# Side-chain substitutions in a nanobody directed at ribosomal protein eL30

The target is eL30, a protein of the eukaryotic large ribosomal subunit. Its binding site spans helices, strands and loops, with hydrophobic side chains among charged ones. The binder is a 126-residue nanobody.

Target sequence: KVAKKSLESINSRLQLVMKSGKYVLGYKQTLKMIRQGKAKLVILANNCPALRKSEIEYYAMLAKTGVHHYSGNNIELGTACGKYYRVCTLAIIDPGKYYPGESLYSLMWDA

Starting binder: QVQLVESGGGLVQAGGSLRLSCAASGRTDSIWMVGWFRQAQGKEREFVATIFWKDGYPYYTNSVKGRFTISRDDATNTVYLQMNSLKPEDTAIYYCAAKLPYSSSGSGGSGGVAYWGQGTQVTVSS

Modelled complex:
């Protein structure tokens, strides 16, 4: 069972990636990075439209890139990214140098 | 399906070295990342290290940084954990795991199903 603090942990780590890492936001840019093999992790909001979700998952599978199904909606994900707008999809290219950003990968191993 | 087989565990004196192997078979072309975990007697399983399958990027828990190195042999689909400067507190059953990039389930969480090996015992004597 996923605890509330697990979501809060990923949000704080994501904010650090936004400050020091490399990323893209939005469907088209995310898909582009996946297809170019540059995405290390893809994050989808829980209300991502089904067809868009399926397409991202397909290309991520071909590129061997993990997809994280964020437990919040596109408003919550946008806030976690430090944005005033909704974020439905995003790709992390480089988590950055700050160690809390790198610990995002250890959280991706949660059951 | 991915099958994982660990080997290389054993008894070693403190300060010594040991290399664990994790041979992957099955749909290995679908793997997102491989990780090593360990579970000491009476404790919860804890993360040790991970390596991304595509580009070999490694990540380590703090207690093993500088002592352990994770690597991959593309030709044999084998992931290694080179453990140097071993300490008695490194004693544990070490598990290899592989995670796929996608699960068909609608549940939350990250990536796909994780596949686990059987574990290999590492014992570090003082």
């Amino acid at each position: 069972k996923v605890a509330k603090k697990s979501l809060e942990s990923i949000n704080s780590r994501l904010q650090l990636v936004m400050k020091s890492g490399k990323y893209v936001l939005g469907y088209k840019q995310t898909l582009k990075m996946i297809r170019q093999g540059k995405a290390k992790l893809v994050i989808l909001a829980n209300n991502c439209p089904a067809l868009r979700k399926s397409e991202i998952e397909y290309y991520a599978m071909l590129a061997k890139t993990g997809v994280h199904h964020y437990s919040g909606n596109n408003i919550e994900l946008g806030t976690a990214c430090g944005k005033y707008y909704r974020v439905c999809t995003l790709a992390i290219i480089d988590p950055g140098k700050y160690y809390p950003g790198e610990s995002l990968y250890s959280l991706m191993w949660d059951a | 399906q991915v099958q994982l087989v660990e080997s290389g565990g054993g008894l070693v004196q403190a300060g010594g070295s040991l290399r664990l192997s994790c041979a992957a078979s099955g749909r290995t072309d679908s793997i997102w990342m491989v990780g090593w975990f360990r579970q000491a007697q009476g404790k919860e399983r804890e993360f040790v290290a991970t390596i991304f399958w595509k580009d070999g990027y490694p990540y380590y828990t703090n207690s093993v940084k500088g002592r352990f190195t994770i690597s991959r042999d593309d030709a044999t689909n084998t992931v290694y954990l080179q453990m140097n400067s071993l300490k008695p507190e490194d004693t544990a059953i070490y598990y290899c795991a592989a995670k796929l990039p996608y699960s068909s389930s609608g549940s939350g969480g990250s990536g796909g199903v994780a596949y686990w090996g059987q574990g290999t015992q590492v014992t570090v004597s003082s």

All structures and binding outcomes here are computed, not measured. Numbering runs sequentially along each chain, without an antibody scheme. Substitutions always refer to the binder, and each candidate is built on the best design so far.

## Candidate 1

Relative to the starting design, Gly35Ser/Asp55Gln is predicted to strongly disfavor complex formation. Originally, Gly35 in CDR1 grazes target Trp109, and Asp55 in CDR2 forms a salt bridge with target Lys40. The candidate has no reliable modelled placement. Lost charge pairing or crowding near the tryptophan could be responsible.

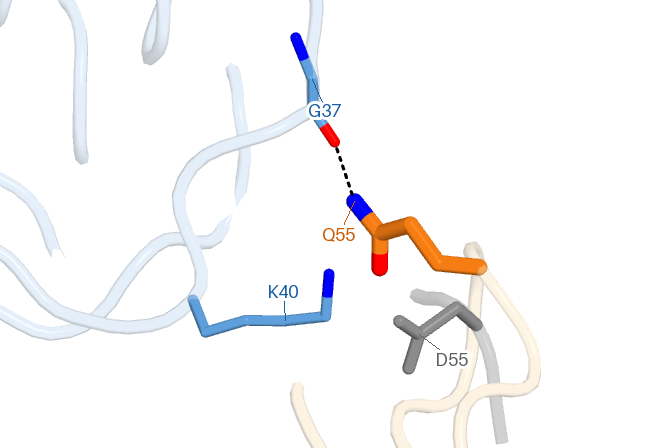
Asp55Gln near target Gly37 and Lys40, with the old side chain gray, the new one orange and target residues blue. Dashes in these pictures mark polar contacts in a single prediction; some don't hold up in repeat predictions, and the text doesn't count them.

## Candidate 2

Met33Ile/Lys99Arg yields a tighter predicted binder and is carried forward. In CDR1, Ile33 preserves methionine's contacts with target Met108 and Trp109. In CDR3, Arg99 keeps lysine's contact with Trp109 and its hydrogen bond to the Met108 backbone, and also bonds to the backbone of target Asp110. Arginine's branched hydrogen-bonding tip may help, although neither substitution is tested alone.

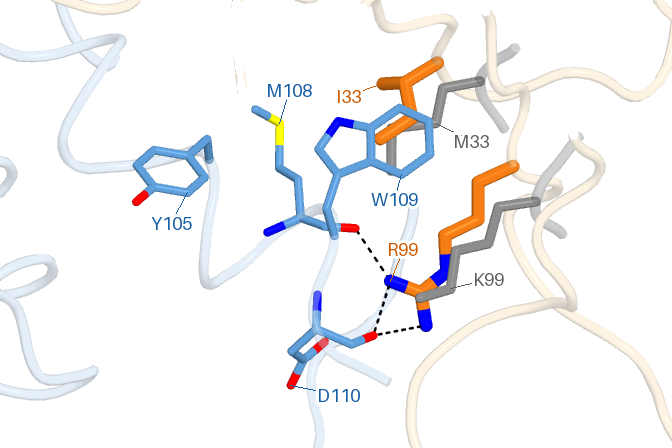
Lys99Arg and Met33Ile beside target Met108, Trp109 and Asp110.

## Candidate 3

With Ser30Asp/Tyr59Leu/Ser105Tyr, the modelled hold on the target tightens, and all three substitutions are kept. Asp30 in CDR1 forms a salt bridge with target Lys64, where serine had no lasting contact. In CDR2, Tyr59 lay against target Pro95 and Gly101, whereas Leu59 meets Pro100, Gly101, Leu104 and Met108. Both charge pairing and hydrophobic fit plausibly contribute. Position 105 in CDR3 has no consistent contact before or after.

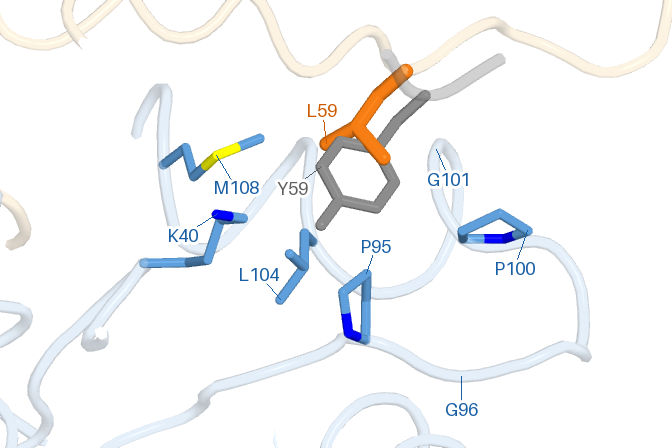
Tyr59Leu among target Pro95, Pro100, Gly101, Leu104 and Met108.

## Candidate 4

The prediction for Thr50Leu/Phe52Ile/Tyr57Ile/Ser107Asn is a large loss of binding. In CDR2, Leu50 cannot make threonine's hydrogen bond to target Trp109 and rests on target Tyr105 instead. Ile52 retains contact with target Lys40 and Met108, while Ile57 keeps Lys40 but loses target Pro95. Position 107 in CDR3 stays unengaged. The missing bond and reduced packing may both matter.

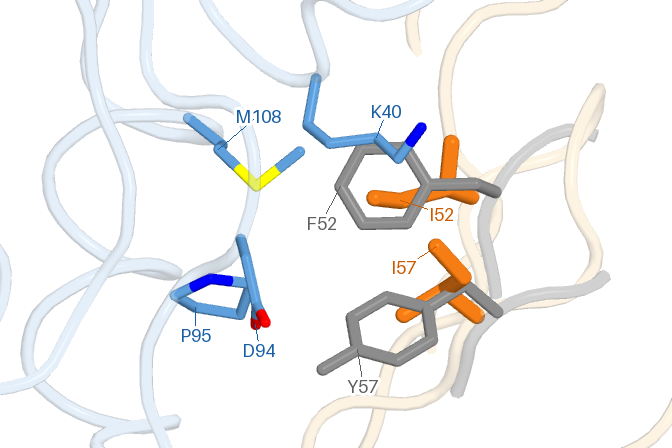
Tyr57Ile and Phe52Ile near target Lys40, Asp94, Pro95 and Met108.

## Candidate 5

Compared with the best design so far, Asp30Pro/Ile33Tyr/Lys54Arg/Tyr102Asp is expected to strongly disfavor binding. Pro30 touches target Met61 and Lys64 but forfeits the salt bridge, and Asp102 loses a faint Met61 contact. Tyr33 adds a hydrogen bond to the target Met108 backbone, and Arg54 leans further onto target Gly37 and Ala63. However, the binder shifts, and its Trp32 leaves target Lys40, Leu41 and Met108, possibly displaced by the bulkier neighbor at 33.

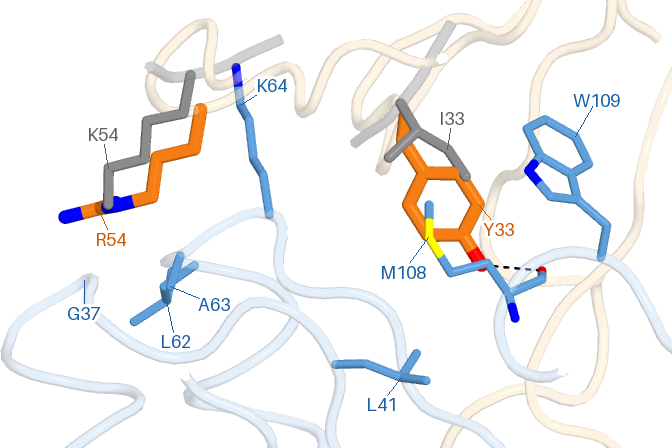
Ile33Tyr and Lys54Arg with target Gly37, Ala63, Met108 and Trp109.

## Candidate 6

Asp30Asn/Val34Asp/Arg99Asn/Ser107Lys gives a much looser predicted binder, with no dependable placement. The asparagines remove the charges that paired with target Lys64 and Asp110. Asp34 puts a charge where valine skimmed target Trp109, which may also disturb the nanobody's fold. Ser107 had no regular target contact to lose.

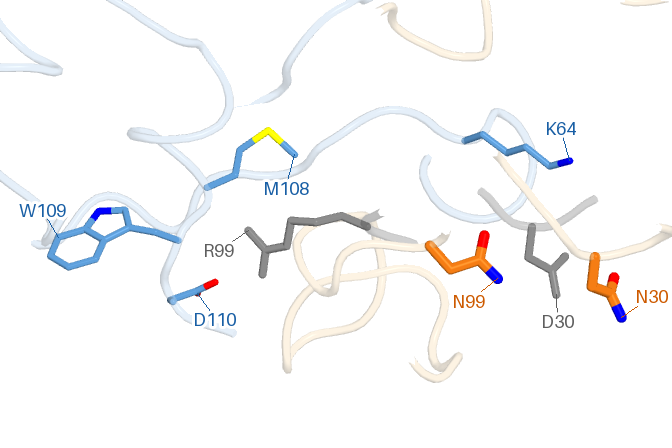
Arg99Asn and Asp30Asn with target Lys64, Met108, Trp109 and Asp110.

## Candidate 7

Under Ile33Asn/Gly35Thr/Asp55Ile/Tyr102Leu, the computed grip is far weaker, and no clear binding arrangement emerges. Asn33 is polar where isoleucine met target Met108 and Trp109, Thr35 adds bulk near Trp109, and Ile55 cannot pair with target Lys40. Tyr102 only brushed target Met61. As in candidate 1, positions 35 and 55 change together, so their effects cannot be separated.

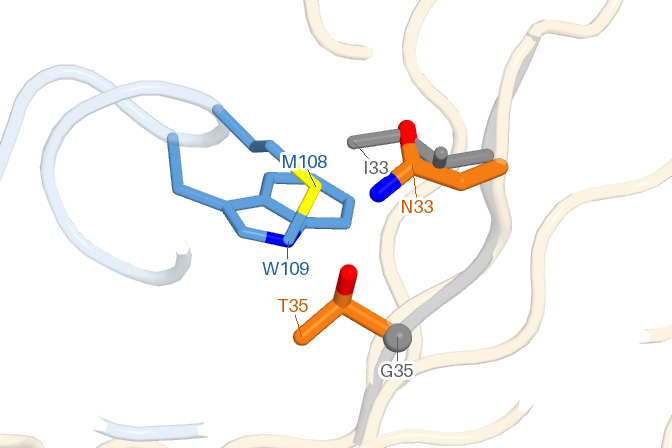
Ile33Asn and Gly35Thr, laid onto the earlier design's pose, near target Met108 and Trp109.

## Candidate 8

For Ile33Glu/Arg99His/Ser110Asp/Gly111Thr, the expected result is a large loss. The binder shifts: Glu33 leaves target Met108 and Trp109 to pair with target Arg13, and His99 trades arginine's contacts for target Ser106. Binder positions 110 and 111 lose their marginal contacts, and the Asp30 salt bridge disappears. The new ion pair apparently cannot compensate for leaving the hydrophobic patch.

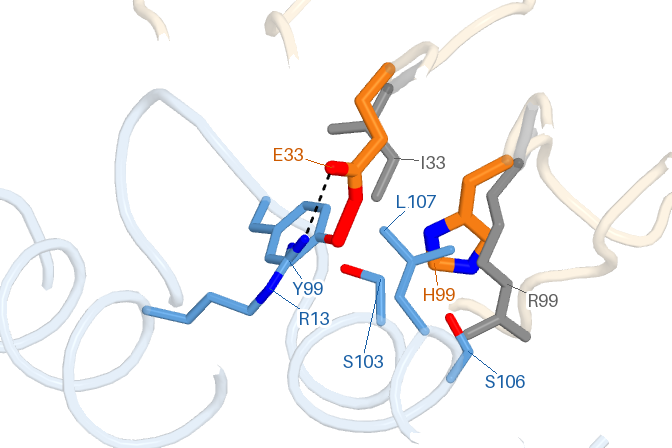
Arg99His and Ile33Glu, with the old binder laid onto the new pose, near target Arg13 and Ser106.

## Candidate 9

Against the best design so far, Thr50Val/Phe52Gln/Tyr57Met/Tyr102Lys is predicted to greatly disfavor the complex, whose arrangement becomes uncertain. Val50 lacks the hydroxyl that bonded to target Trp109. Gln52 and Met57 remove rings that lay against target Lys40 and, respectively, Met108 and Pro95. These CDR2 changes seem likelier causes than replacing the weakly engaged Tyr102.

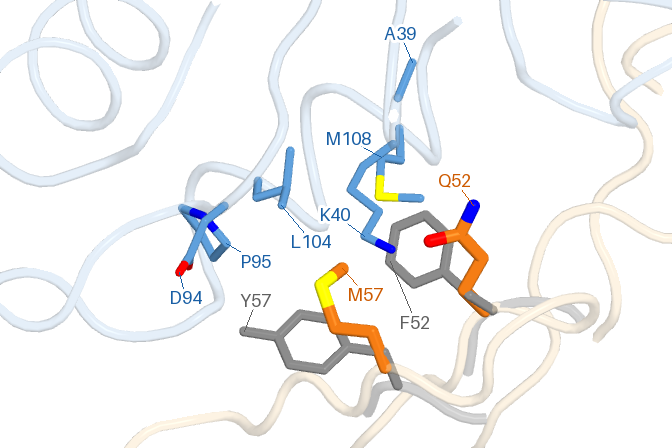
Tyr57Met and Phe52Gln near target Lys40, Asp94, Pro95 and Met108.

## Candidate 10

Tyr57Gln/Pro101Ala/Gly108Lys/Ala114Ser produces a tighter modelled binder and is carried forward. Gln57 keeps tyrosine's contact with target Pro95 and hydrogen-bonds to target Lys40 and Asp94, plausibly because an amide both accepts and donates. Ala101 retains target Lys64 and Thr65 but releases Met61, while binder positions 108 and 114 remain unengaged. Binder Ser104 and Tyr105 now meet the target around Val67, so CDR3 rearrangement may also contribute.

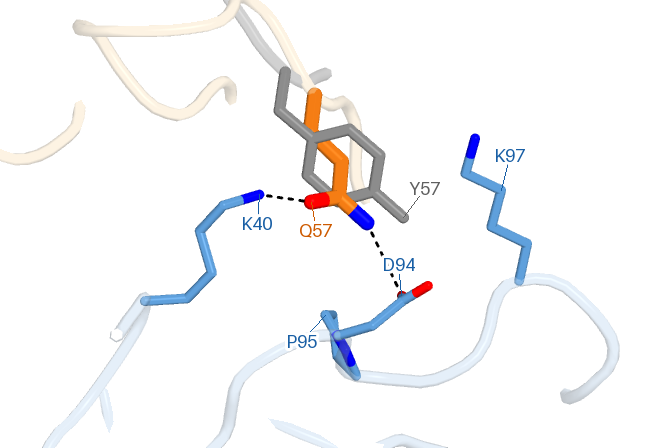
Tyr57Gln beside target Lys40, Asp94, Pro95 and Lys97.

## Candidate 11

After Phe52Val/Arg99Glu/Tyr105Ser/Gly106Pro, the predicted hold is much looser, with no trustworthy placement. Val52 shrinks a contact with target Lys40 and Met108, and Glu99 would likely repel target Asp110. Ser105 removes a ring that lay against target Glu57, Ala60, Met61 and Val67. Pro106 lacks the backbone NH with which glycine could bond to Glu57.

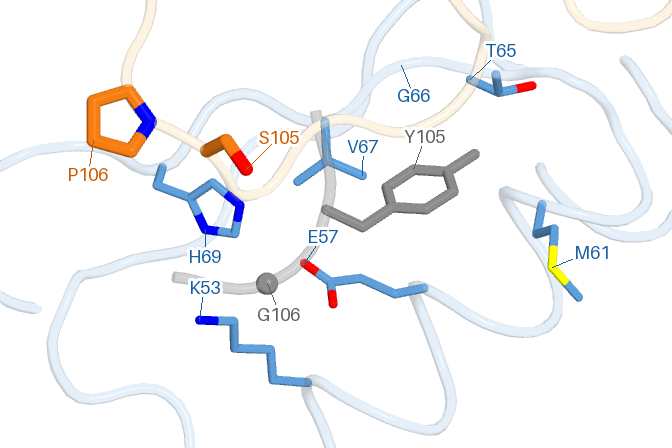
Tyr105Ser and Gly106Pro, laid onto the earlier design's pose, near target Glu57, Met61 and Val67.

## Candidate 12

The computed outcome for Trp32Gln/Ile33Phe/Gly109Arg is a large loss. In CDR1, Trp32 bonded to the target Lys40 backbone and contacted Leu41, Thr65, Gly66 and Met108, whereas Gln32 engages only target Lys64. Phe33 retains isoleucine's partners, and Arg109 in CDR3 reaches target Glu57 and His69. The binder shifts and loses the Thr50 hydrogen bond, suggesting that these contacts cannot replace the tryptophan's broad surface.

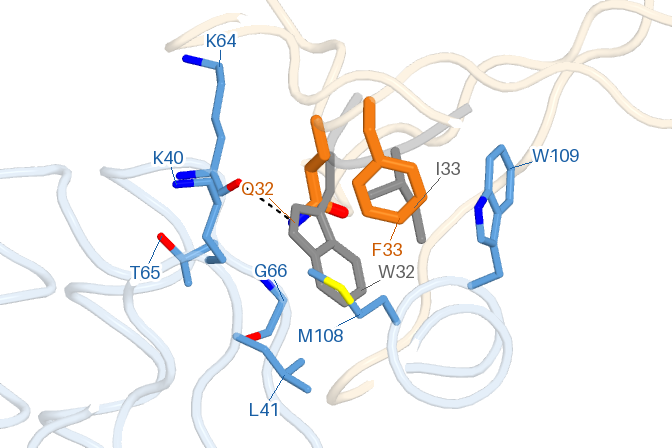
Trp32Gln and Ile33Phe with target Lys40, Leu41, Lys64, Met108 and Trp109.

## Candidate 13

Relative to the best design so far, Thr50Ser/Ser104Arg/Gly109His/Val113Met is modelled as strongly disfavoring binding. Ser50 keeps a hydroxyl yet loses the bond to target Trp109 and the contact with Met108, so threonine's methyl group may help position it. In CDR3, Arg104 loses serine's bonds to target Val67 and His69, and Met113 loses valine's contact with Trp109. His109, like glycine, makes only glancing contacts.

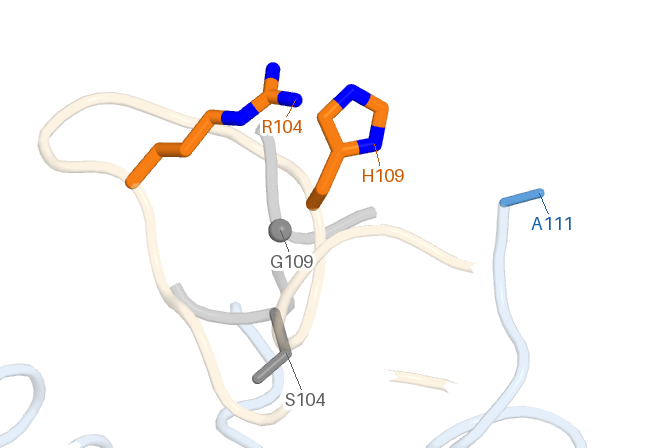
Ser104Arg and Gly109His, with the old binder laid onto the new pose, near target Ala111.

## Candidate 14

Asp29Glu/Ile33Val/Arg99Asn/Ser110Arg gives a far looser predicted binder. Glu29 still grazes target Lys64, Val33 still meets target Met108 and Trp109, and Arg110 loses a marginal contact. Asn99 preserves the Met108 backbone bond but not the salt bridge to target Asp110. Binder Gln57 and Leu59 also lose contacts, so the penalty may extend beyond the missing charge.

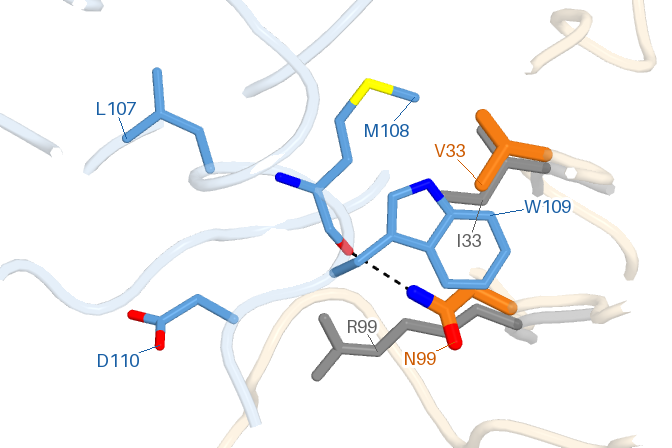
Arg99Asn and Ile33Val beside target Met108, Trp109 and Asp110.

## Candidate 15

With Asp30Tyr/Gly106Phe, the expected hold on the target loosens. Tyr30 exchanges the salt bridge to target Lys64 for contact with Met61, and Phe106 loses glycine's backbone bond to target Glu57. Binder Arg99 also loses its salt bridge. The added aromatic surface apparently does not offset these polar losses.

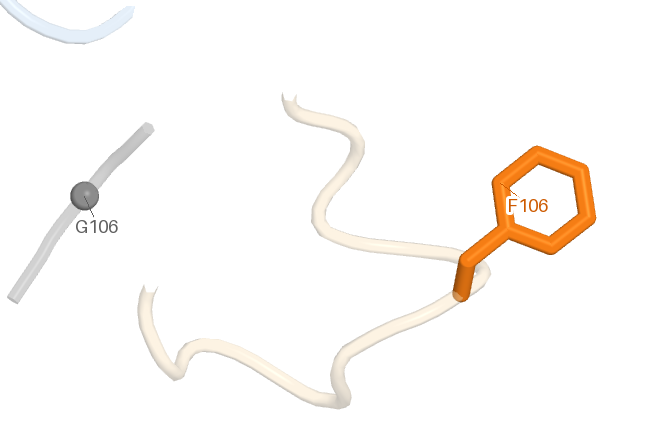
Gly106Phe, with the old binder laid onto the new pose and no target residue close enough to be drawn.

## Candidate 16

The prediction for Phe52Val/Arg99Leu is a large loss, with no convincing bound arrangement. Leucine can reproduce neither arginine's hydrogen bond to the target Met108 backbone nor its salt bridge to Asp110. Valine offers less surface than phenylalanine to target Lys40 and Met108. Either change could be responsible.

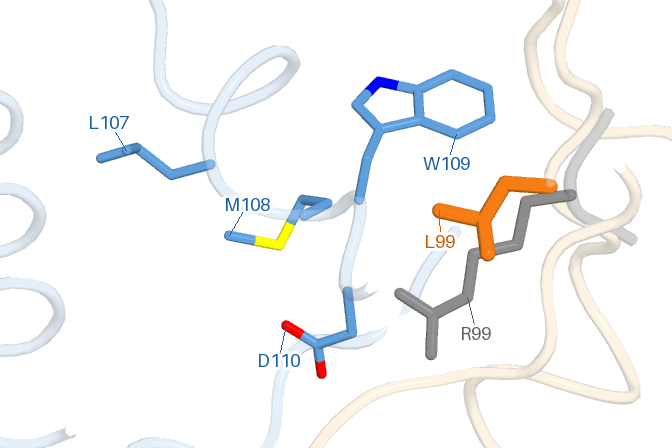
Arg99Leu near target Leu107, Met108, Trp109 and Asp110.

## Final design

Candidate 10 is the best design overall, with a confidently modelled interface and far better predicted binding than the start. It carries Ser30Asp/Met33Ile/Tyr57Gln/Tyr59Leu/Lys99Arg/Pro101Ala/Ser105Tyr/Gly108Lys/Ala114Ser.

Final binder: QVQLVESGGGLVQAGGSLRLSCAASGRTDDIWIVGWFRQAQGKEREFVATIFWKDGQPLYTNSVKGRFTISRDDATNTVYLQMNSLKPEDTAIYYCAARLAYSSYGSKGSGGVSYWGQGTQVTVSS

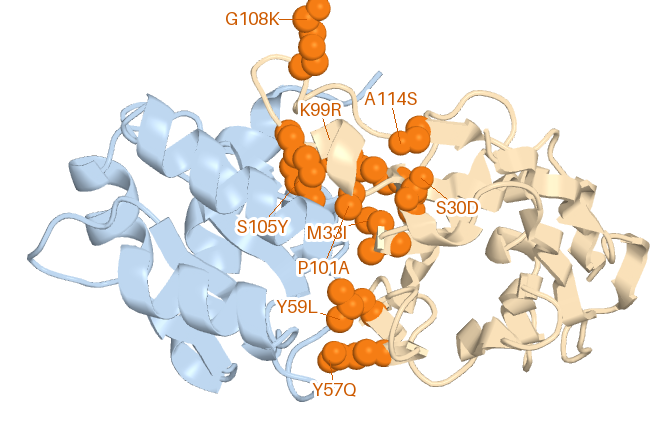
The final complex, with the target pale blue, the binder pale orange and side chains that differ from the start as orange spheres.

## What the predictions favor

Because substitutions come in groups, preferences at single positions are inferences. The predictions favor hydrophobic coverage of target Met108 and Trp109 by binder Trp32, Ile33, Phe37, Phe52, Leu59 and Val113, with Thr50 hydrogen-bonding to Trp109.

Around this patch, they favor complementary polar groups: binder Asp30 for target Lys64, Asp55 for Lys40, Gln57 for Lys40 and Asp94, and Arg99 for Asp110 and the Met108 backbone. In CDR3, a small Ser104, an aromatic Tyr105 and a flexible Gly106 suit the target surface around Glu57, Met61 and Val67.

Changes to avoid, each seen only in candidates with weaker predicted binding, include removing the charge at binder position 30, 55 or 99, replacing Trp32, Thr50 or Phe52, enlarging Gly35 or Gly106, and placing a polar or aromatic side chain at 33.